# Nanobody replacements at the surface of Syd

The target is the protein Syd from Idiomarina loihiensis. Its binding site combines helices, strands and loops, with hydrophobic side chains lying among several acidic ones. All structures and binding effects described here are computed predictions, not experimental measurements.

Target sequence: MKTLEESIDALMTRYKENVPVRYTEYVEEWNSPIYGTVIDENTVEWTPCRQPEALNFDDLESALEMSFHQSIKTLFGRWYAGDLALDYQGHTISLLQTQSAEDGERLLENITGHILMKRRLKQPETVFIGLGSEDDGLLVTIDNQSGAVGLEWVGKEQHDVLSDSLAAWLDNCQPQVETDKNS

Starting nanobody: EVQLVESGGGLVQAGGSLRLFCAASGFTVSMNDMAWLRQAPGKRREWVALIHFRGHTDYADSVKDRFTISRDNAKNTVSLQMNSLKPEDTAIYFCAAKSLHKYHKTEYDYWGQGTQVTVSS

Structure prediction before any mutation:
Amino acid sequence: MKTLEESIDALMTRYKENVPVRYTEYVEEWNSPIYGTVIDENTVEWTPCRQPEALNFDDLESALEMSFHQSIKTLFGRWYAGDLALDYQGHTISLLQTQSAEDGERLLENITGHILMKRRLKQPETVFIGLGSEDDGLLVTIDNQSGAVGLEWVGKEQHDVLSDSLAAWLDNCQPQVETDKNS
Amino acid sequence: EVQLVESGGGLVQAGGSLRLFCAASGFTVSMNDMAWLRQAPGKRREWVALIHFRGHTDYADSVKDRFTISRDNAKNTVSLQMNSLKPEDTAIYFCAAKSLHKYHKTEYDYWGQGTQVTVSS
Repeated sequence: MKTLEESIDALMTRYKENVPVRYTEYVEEWNSPIYGTVIDENTVEWTPCRQPEALNFDDLESALEMSFHQSIKTLFGRWYAGDLALDYQGHTISLLQTQSAEDGERLLENITGHILMKRRLKQPETVFIGLGSEDDGLLVTIDNQSGAVGLEWVGKEQHDVLSDSLAAWLDNCQPQVETDKNS
Repeated sequence: EVQLVESGGGLVQAGGSLRLFCAASGFTVSMNDMAWLRQAPGKRREWVALIHFRGHTDYADSVKDRFTISRDNAKNTVSLQMNSLKPEDTAIYFCAAKSLHKYHKTEYDYWGQGTQVTVSS
């Protein structure tokens, strides 16, 4: 039985092995800890690195008067990385990550907006962790009460439960492998 | 259909000022992060300013204290006031927007066509 930390780390290892050169947008002023070789004016290679201090949810929990499910805090508090392009059961998913402490702060602000939207709509509270690749409105989310990973459209409740836990779901995700050849 | 349309660009002498505008249709500026980015010929596109949907603003170090991003929710517009302009500010300026699940500085869902700003010495 893997812990969530072990599942995240195993996924990151599989990702590096199967996607040996990883690209993200380059912004020189950001000085992100994941940046490596700059490819051109808009593109940089990246490598994941451990957060020296985990993204802190305490102030947000106090402001919203809630506790976030531990899987959410662990996912976003363990690594700095680019978003991971994954396959789950033949479908393309972009698993969200933060590239820096500044990204972490923006993520928390955007999670706040999502929670307030769920409260206004009187829906179960969820937190987004990924995107469906072909549809900007399709989210992969964690139900904050149960920890269940599911799909939901922006503004709607989870309509499919993919896994009872994030660790189990991550263990069934595989990196998308890009070819070197232009098609 | 979401559209962002920039205006207010032009030619100005160094030390002068310009105000750029971005009119949004098909979505609400106050419910999205709005940003200005710029790209000079042969240079990387760089982030300039952001107004978070909750109203907080942030600026690149190169423009801090000279540029001000603001929004007018009634007109559904975002603006960039640019003061003390330098030749190095010459670029095409783009208005951009992103939804709540897009939080990276460079990850934007919608883009305008851009407006040229030229600062002569």

Numbering is sequential along each chain and follows no antibody scheme. The starting binder meets Syd mainly through its CDR3 loop, supported by CDR2. Each candidate is made from, and compared with, the best design so far, called the reference.

## T106K

T106K, in CDR3, gives a predicted loss and is set aside. Binder Thr106 rests against target Glu25 and hydrogen-bonds to it. Lysine might seem a natural partner for glutamate, yet the candidate has no reliable placement on Syd, suggesting that side-chain fit matters more here than opposite charge.

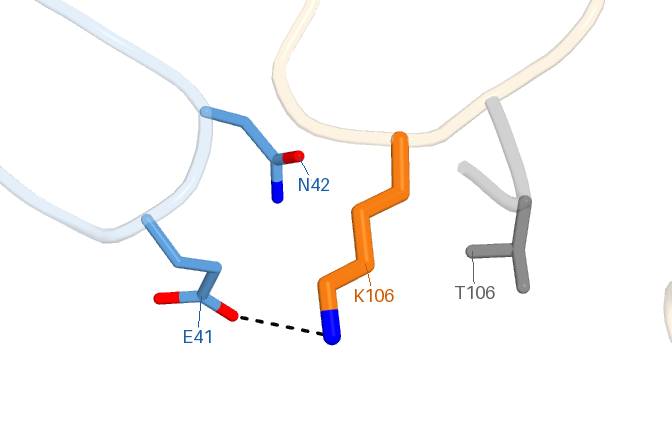
T106K near target Glu41 and Asn42, with the old binder overlaid on the new pose, the old side chain gray, the new one orange and target residues blue. Throughout, dashed lines are the polar contacts of just the one model drawn; a bond that most other predictions lack is treated as absent in the text.

## H101Y

The CDR3 replacement H101Y is predicted to be helpful and enters the reference. Histidine touches target Phe128, Leu131 and Leu139. Tyrosine gives up Leu131 but reaches Val154 and hydrogen-bonds to His114 as the binder shifts position. Its larger ring and terminal hydroxyl appear to suit a hydrophobic patch that includes a polar partner.

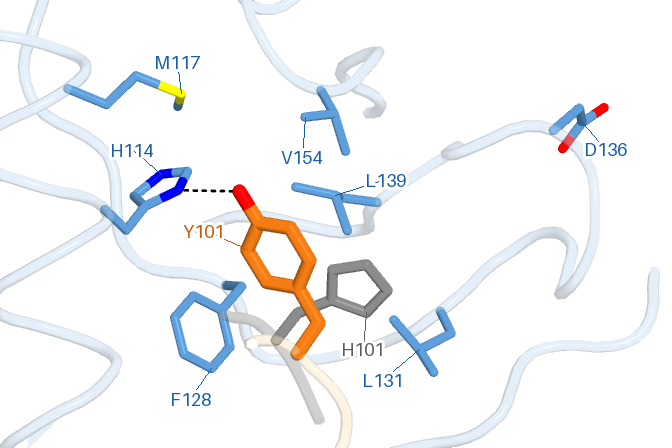
H101Y among target His114, Phe128, Leu131, Leu139 and Val154.

## R54L+H104T

Combining R54L in CDR2 with H104T in CDR3 brings a predicted loss, so the reference stands. Binder Arg54 only grazes target Thr112, whereas binder His104 hydrogen-bonds to target Asp83. The candidate's binding geometry is uncertain. Losing the histidine bond is a plausible cause, but the pair does not separate the two effects.

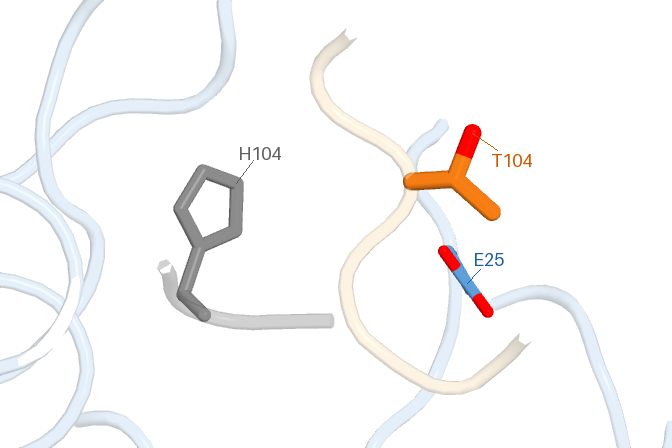
H104T near target Glu25, with the old binder overlaid on the new pose.

## F53N+R54A

F53N+R54A, both in CDR2, is predicted to be harmless but is not adopted. Binder Phe53 contacts target Asn110 and Gly113, and asparagine keeps only Gly113. Binder Ala54 settles against target Thr112, and a hydrogen bond appears between binder Ser30 and target Arg120. Neither large side chain seems essential.

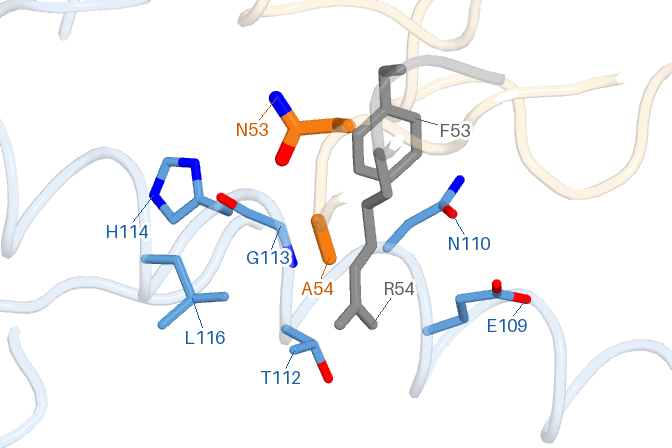
F53N+R54A beside target Glu109, Asn110, Thr112 and Gly113.

## H104S

A large predicted loss follows H104S, which is dropped. In the reference, binder His104 leans on target Asp83 and hydrogen-bonds to it; with serine, no dependable complex emerges. Serine can also donate a hydrogen bond, but it probably lacks the reach and bulk of the ring.

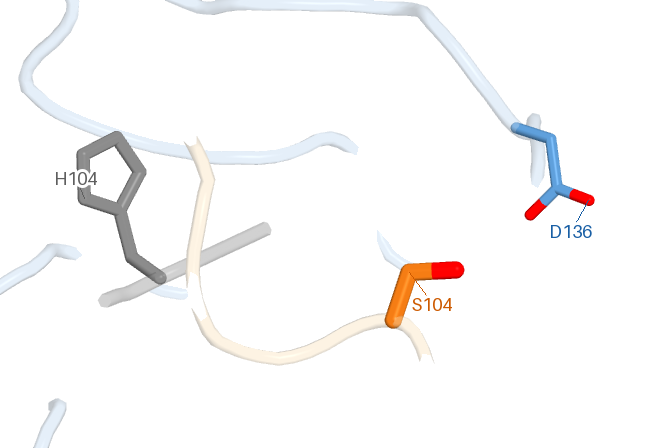
H104S near target Asp136, with the old binder overlaid on the new pose.

## R54A+E107N

R54A+E107N leaves predicted binding about the same, and the reference stays. Binder position 54 trades a faint contact with target Thr112 for one with Glu109. In CDR3, Glu107 has no consistent partner, and asparagine merely brushes target Glu25. Both positions appear peripheral in this reference.

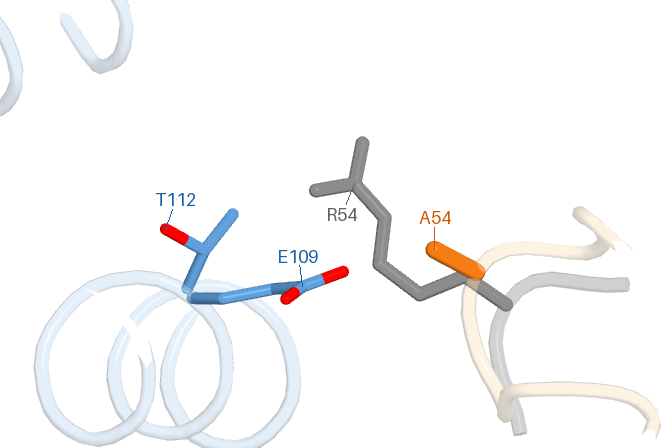
R54A beside target Glu109 and Thr112.

## M31W+R54S

M31W+R54S yields a predicted gain, and both replacements are carried forward. In CDR1, Met31 touches only target Met117, while tryptophan also covers Leu121, Val154 and Gly155. Binder Ser54 loses arginine's light touch on target Thr112 and finds no lasting partner. Burial of more hydrophobic surface by tryptophan is the likely explanation, although neither replacement is tested alone.

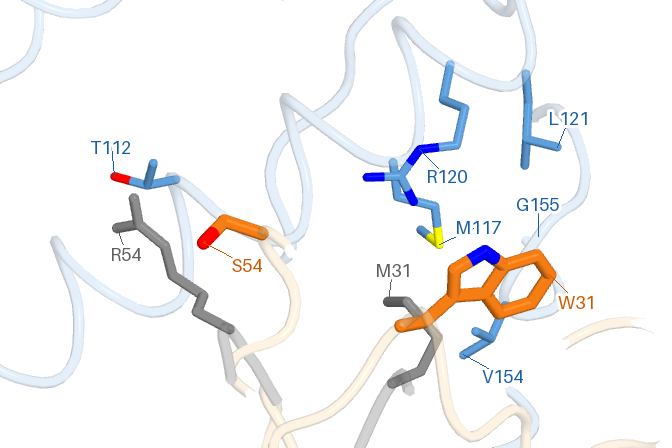
M31W+R54S with target Thr112, Met117, Leu121, Val154 and Gly155.

## F53R+Y103K

F53R+Y103K is predicted to be harmful, with some doubt, and is not kept. In CDR3, Tyr103 nestles among target Leu96, Asp103, Arg106, Leu107 and Phe128. Lysine instead forms a salt bridge with target Asp136, while binder Arg53 hydrogen-bonds to target Asn110 and the Glu109 backbone. The binder moves, and its His104 lets go of target Asp83. The new polar contacts may not repay those lost.

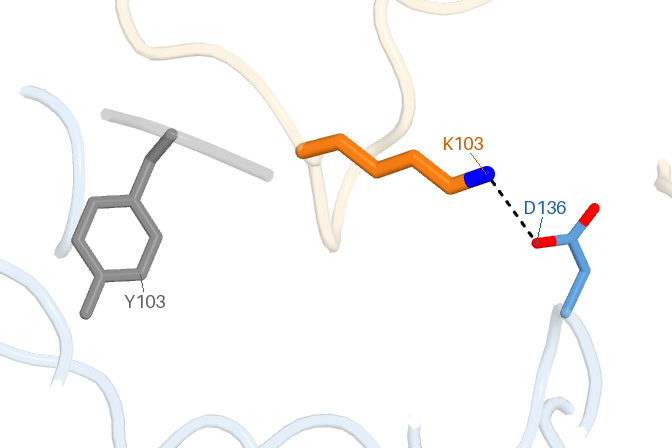
Y103K near target Asp136, with the old binder overlaid on the new pose.

## Y101Q+K105D

The CDR3 pair Y101Q+K105D produces a large predicted loss and is discarded. Binder Tyr101 sits on the target's Phe128 and Leu139 and bonds to its His114, while binder Lys105 lies against target Trp30. The candidate cannot be placed with confidence. Removing the ring and adding negative charge at an acidic site could each contribute.

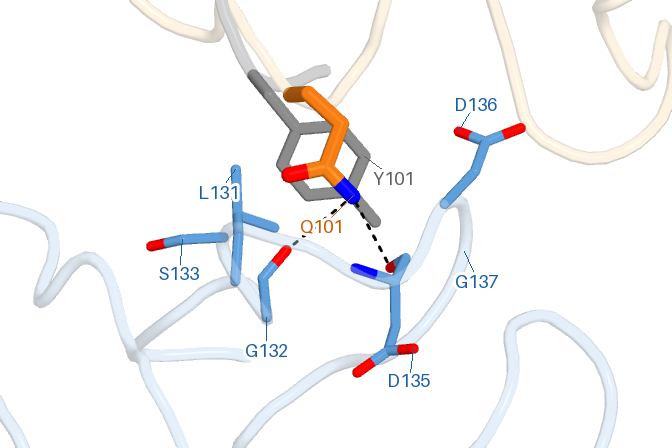
Y101Q near target Leu131, Ser133, Asp135 and Asp136, with the old binder overlaid on the new pose.

## F53A+K102R+Y103W

F53A+K102R+Y103W produces a large predicted gain and becomes the reference. Binder Trp103 keeps tyrosine's packing partners, adds target Thr98 and hydrogen-bonds to target Asp103, although the bonds to Gln97 and Arg106 go. Where binder Lys102 only skims the surface, arginine lies against target Leu131 and forms a salt bridge with Asp136.

In CDR2, Ala53 largely withdraws from target Gly113, and binder Ser54 now hydrogen-bonds to target Glu109. Fuller packing, charge pairing and a resettled CDR2 may all help, but their shares are unknown.

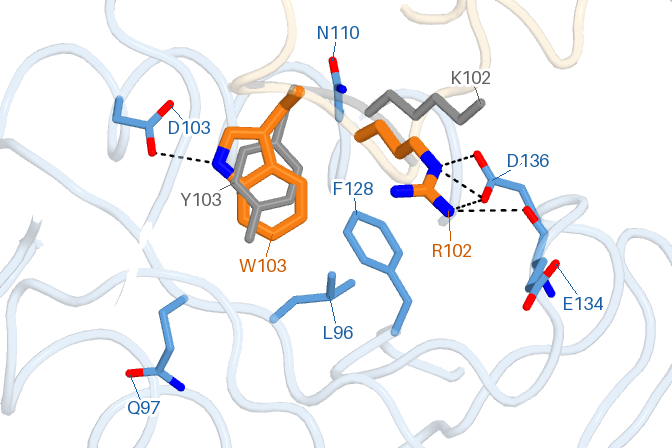
Y103W and K102R with target Leu96, Gln97, Asp103, Phe128, Glu134 and Asp136.

## L100G

L100G, in CDR3, is predicted to be very harmful and is left behind. Binder Leu100 fits against target Asn110, Gly113 and His114, with a backbone hydrogen bond to Asn110. Glycine leaves the complex poorly defined, presumably because it removes that packing and loosens the loop.

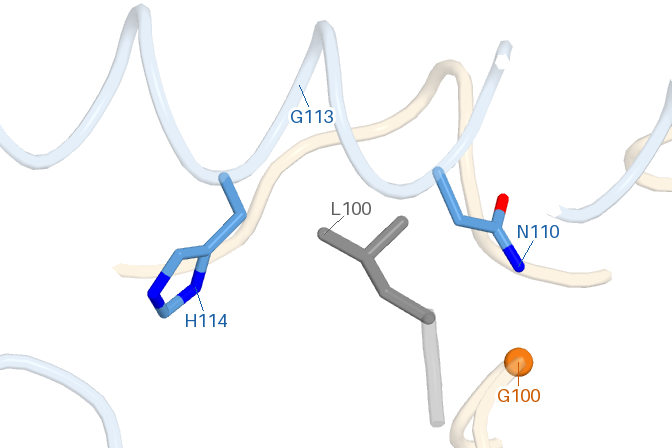
L100G beside target Asn110, Gly113 and His114.

## H104Y

H104Y is predicted to be neutral, so histidine stays. Tyrosine preserves the hydrogen bond to target Asp83, while its packing moves from target Asp103 to Asp83 and Leu96. Set beside the serine result, this suggests that the position needs a polar ring long enough to reach Asp83.

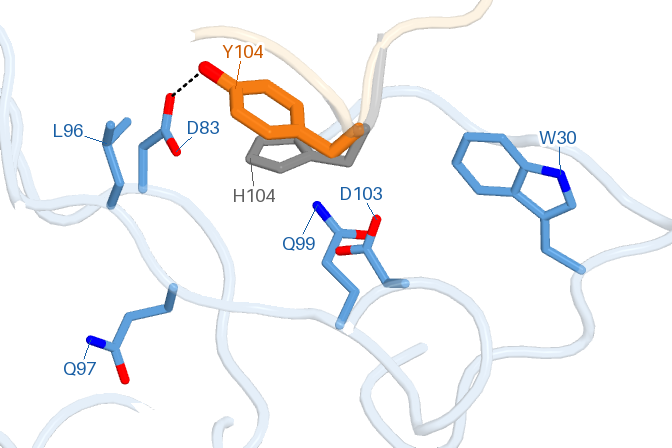
H104Y among target Trp30, Asp83, Leu96 and Asp103.

## L100Y

With L100Y comes a large predicted loss, and the reference is unchanged. Tyrosine keeps the backbone bond to target Asn110 and adds hydrogen bonds to the target backbone, but loses leucine's packing against Gly113 and His114. Binder Trp31 also parts from target Leu121, and binder His52 and Ser54 lose contacts with target Glu109. The ring may be too bulky to let its neighbors sit properly.

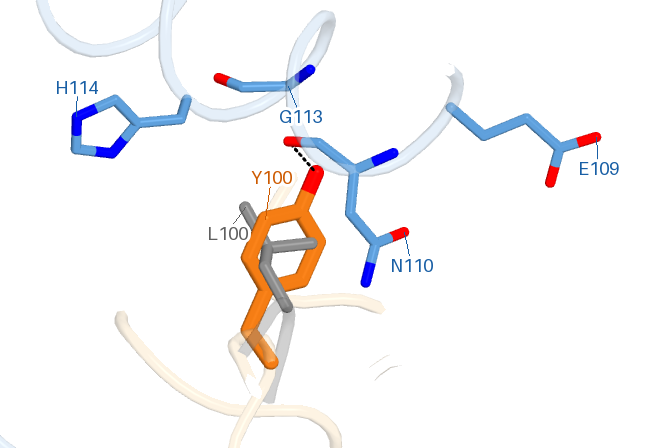
L100Y beside target Glu109, Asn110, Gly113 and His114.

## L100I

L100I offers a slight predicted gain and is retained. Isoleucine preserves the backbone bond to target Asn110 and the packing against Asn110 and His114, but no longer meets Gly113. The contacts do not explain this small advantage.

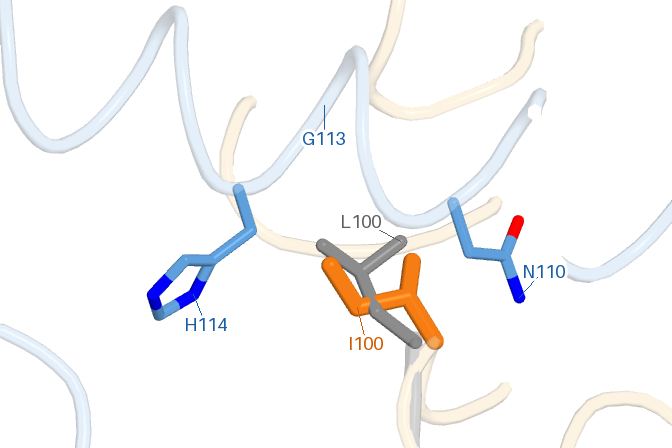
L100I beside target Asn110, Gly113 and His114.

## S54Y

The CDR2 replacement S54Y is predicted to be strongly harmful, so serine remains. Binder Ser54 hydrogen-bonds to target Glu109 and touches Thr112. Tyrosine makes only glancing contact with Glu109 and Gly113, and binder His52 separates from Glu109 too. Since arginine and alanine fare similarly in an earlier reference, the trouble may be the rigid ring, or the loss of a bond that matters in the present arrangement.

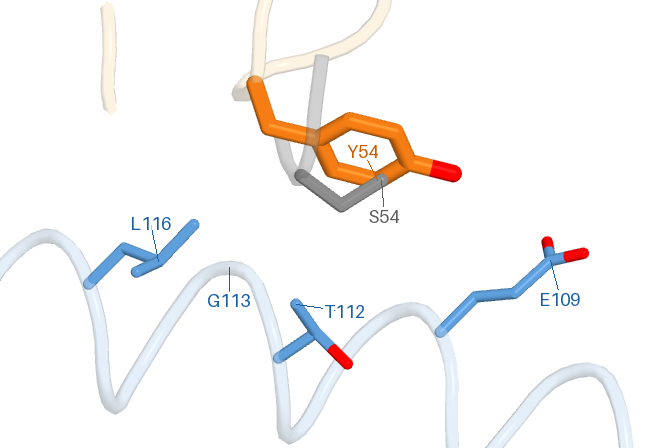
S54Y beside target Glu109, Thr112, Gly113 and Leu116.

## The resulting design

The best design carries M31W+F53A+R54S+L100I+H101Y+K102R+Y103W. It shows a large predicted gain over the start, and its interface is modelled with confidence.

Final sequence: EVQLVESGGGLVQAGGSLRLFCAASGFTVSWNDMAWLRQAPGKRREWVALIHASGHTDYADSVKDRFTISRDNAKNTVSLQMNSLKPEDTAIYFCAAKSIYRWHKTEYDYWGQGTQVTVSS

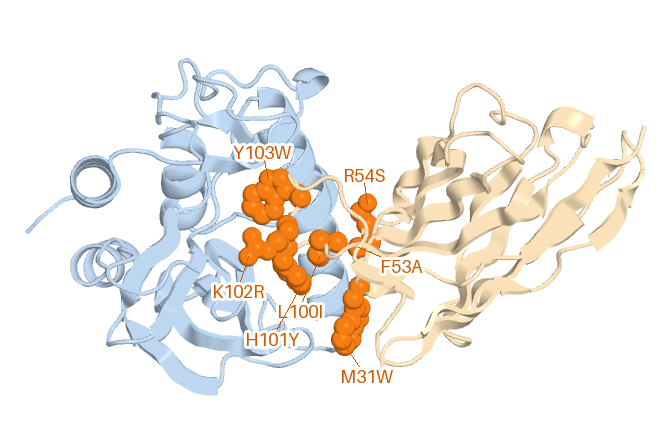
The whole final complex, with Syd pale blue, the binder pale orange and side chains that differ from the start as orange spheres.

## What Syd wants from a binder

The predictions favor an interface carried by CDR3. Binder position 100 suits isoleucine or leucine against the target helix at Asn110 and His114. Binder positions 101 and 103 favor large aromatics that also hydrogen-bond, with tyrosine and tryptophan both meeting target Phe128. Binder position 104 needs a ring such as histidine or tyrosine that reaches target Asp83, and position 106 prefers threonine to lysine beside target Glu25.

Support comes from binder Trp31 on the target's Met117 and Leu121, binder Arg102 near target Leu131 and Asp136, and binder Ser54 at target Glu109, although each is introduced only in combination.

The predictions disfavor glycine or tyrosine at binder position 100, tyrosine at 54, short side chains at 104 and, less certainly, flexible polar residues in place of the aromatics at 101 and 103. Extra hydrogen bonds or salt bridges appear to be a poor trade when they cost close packing.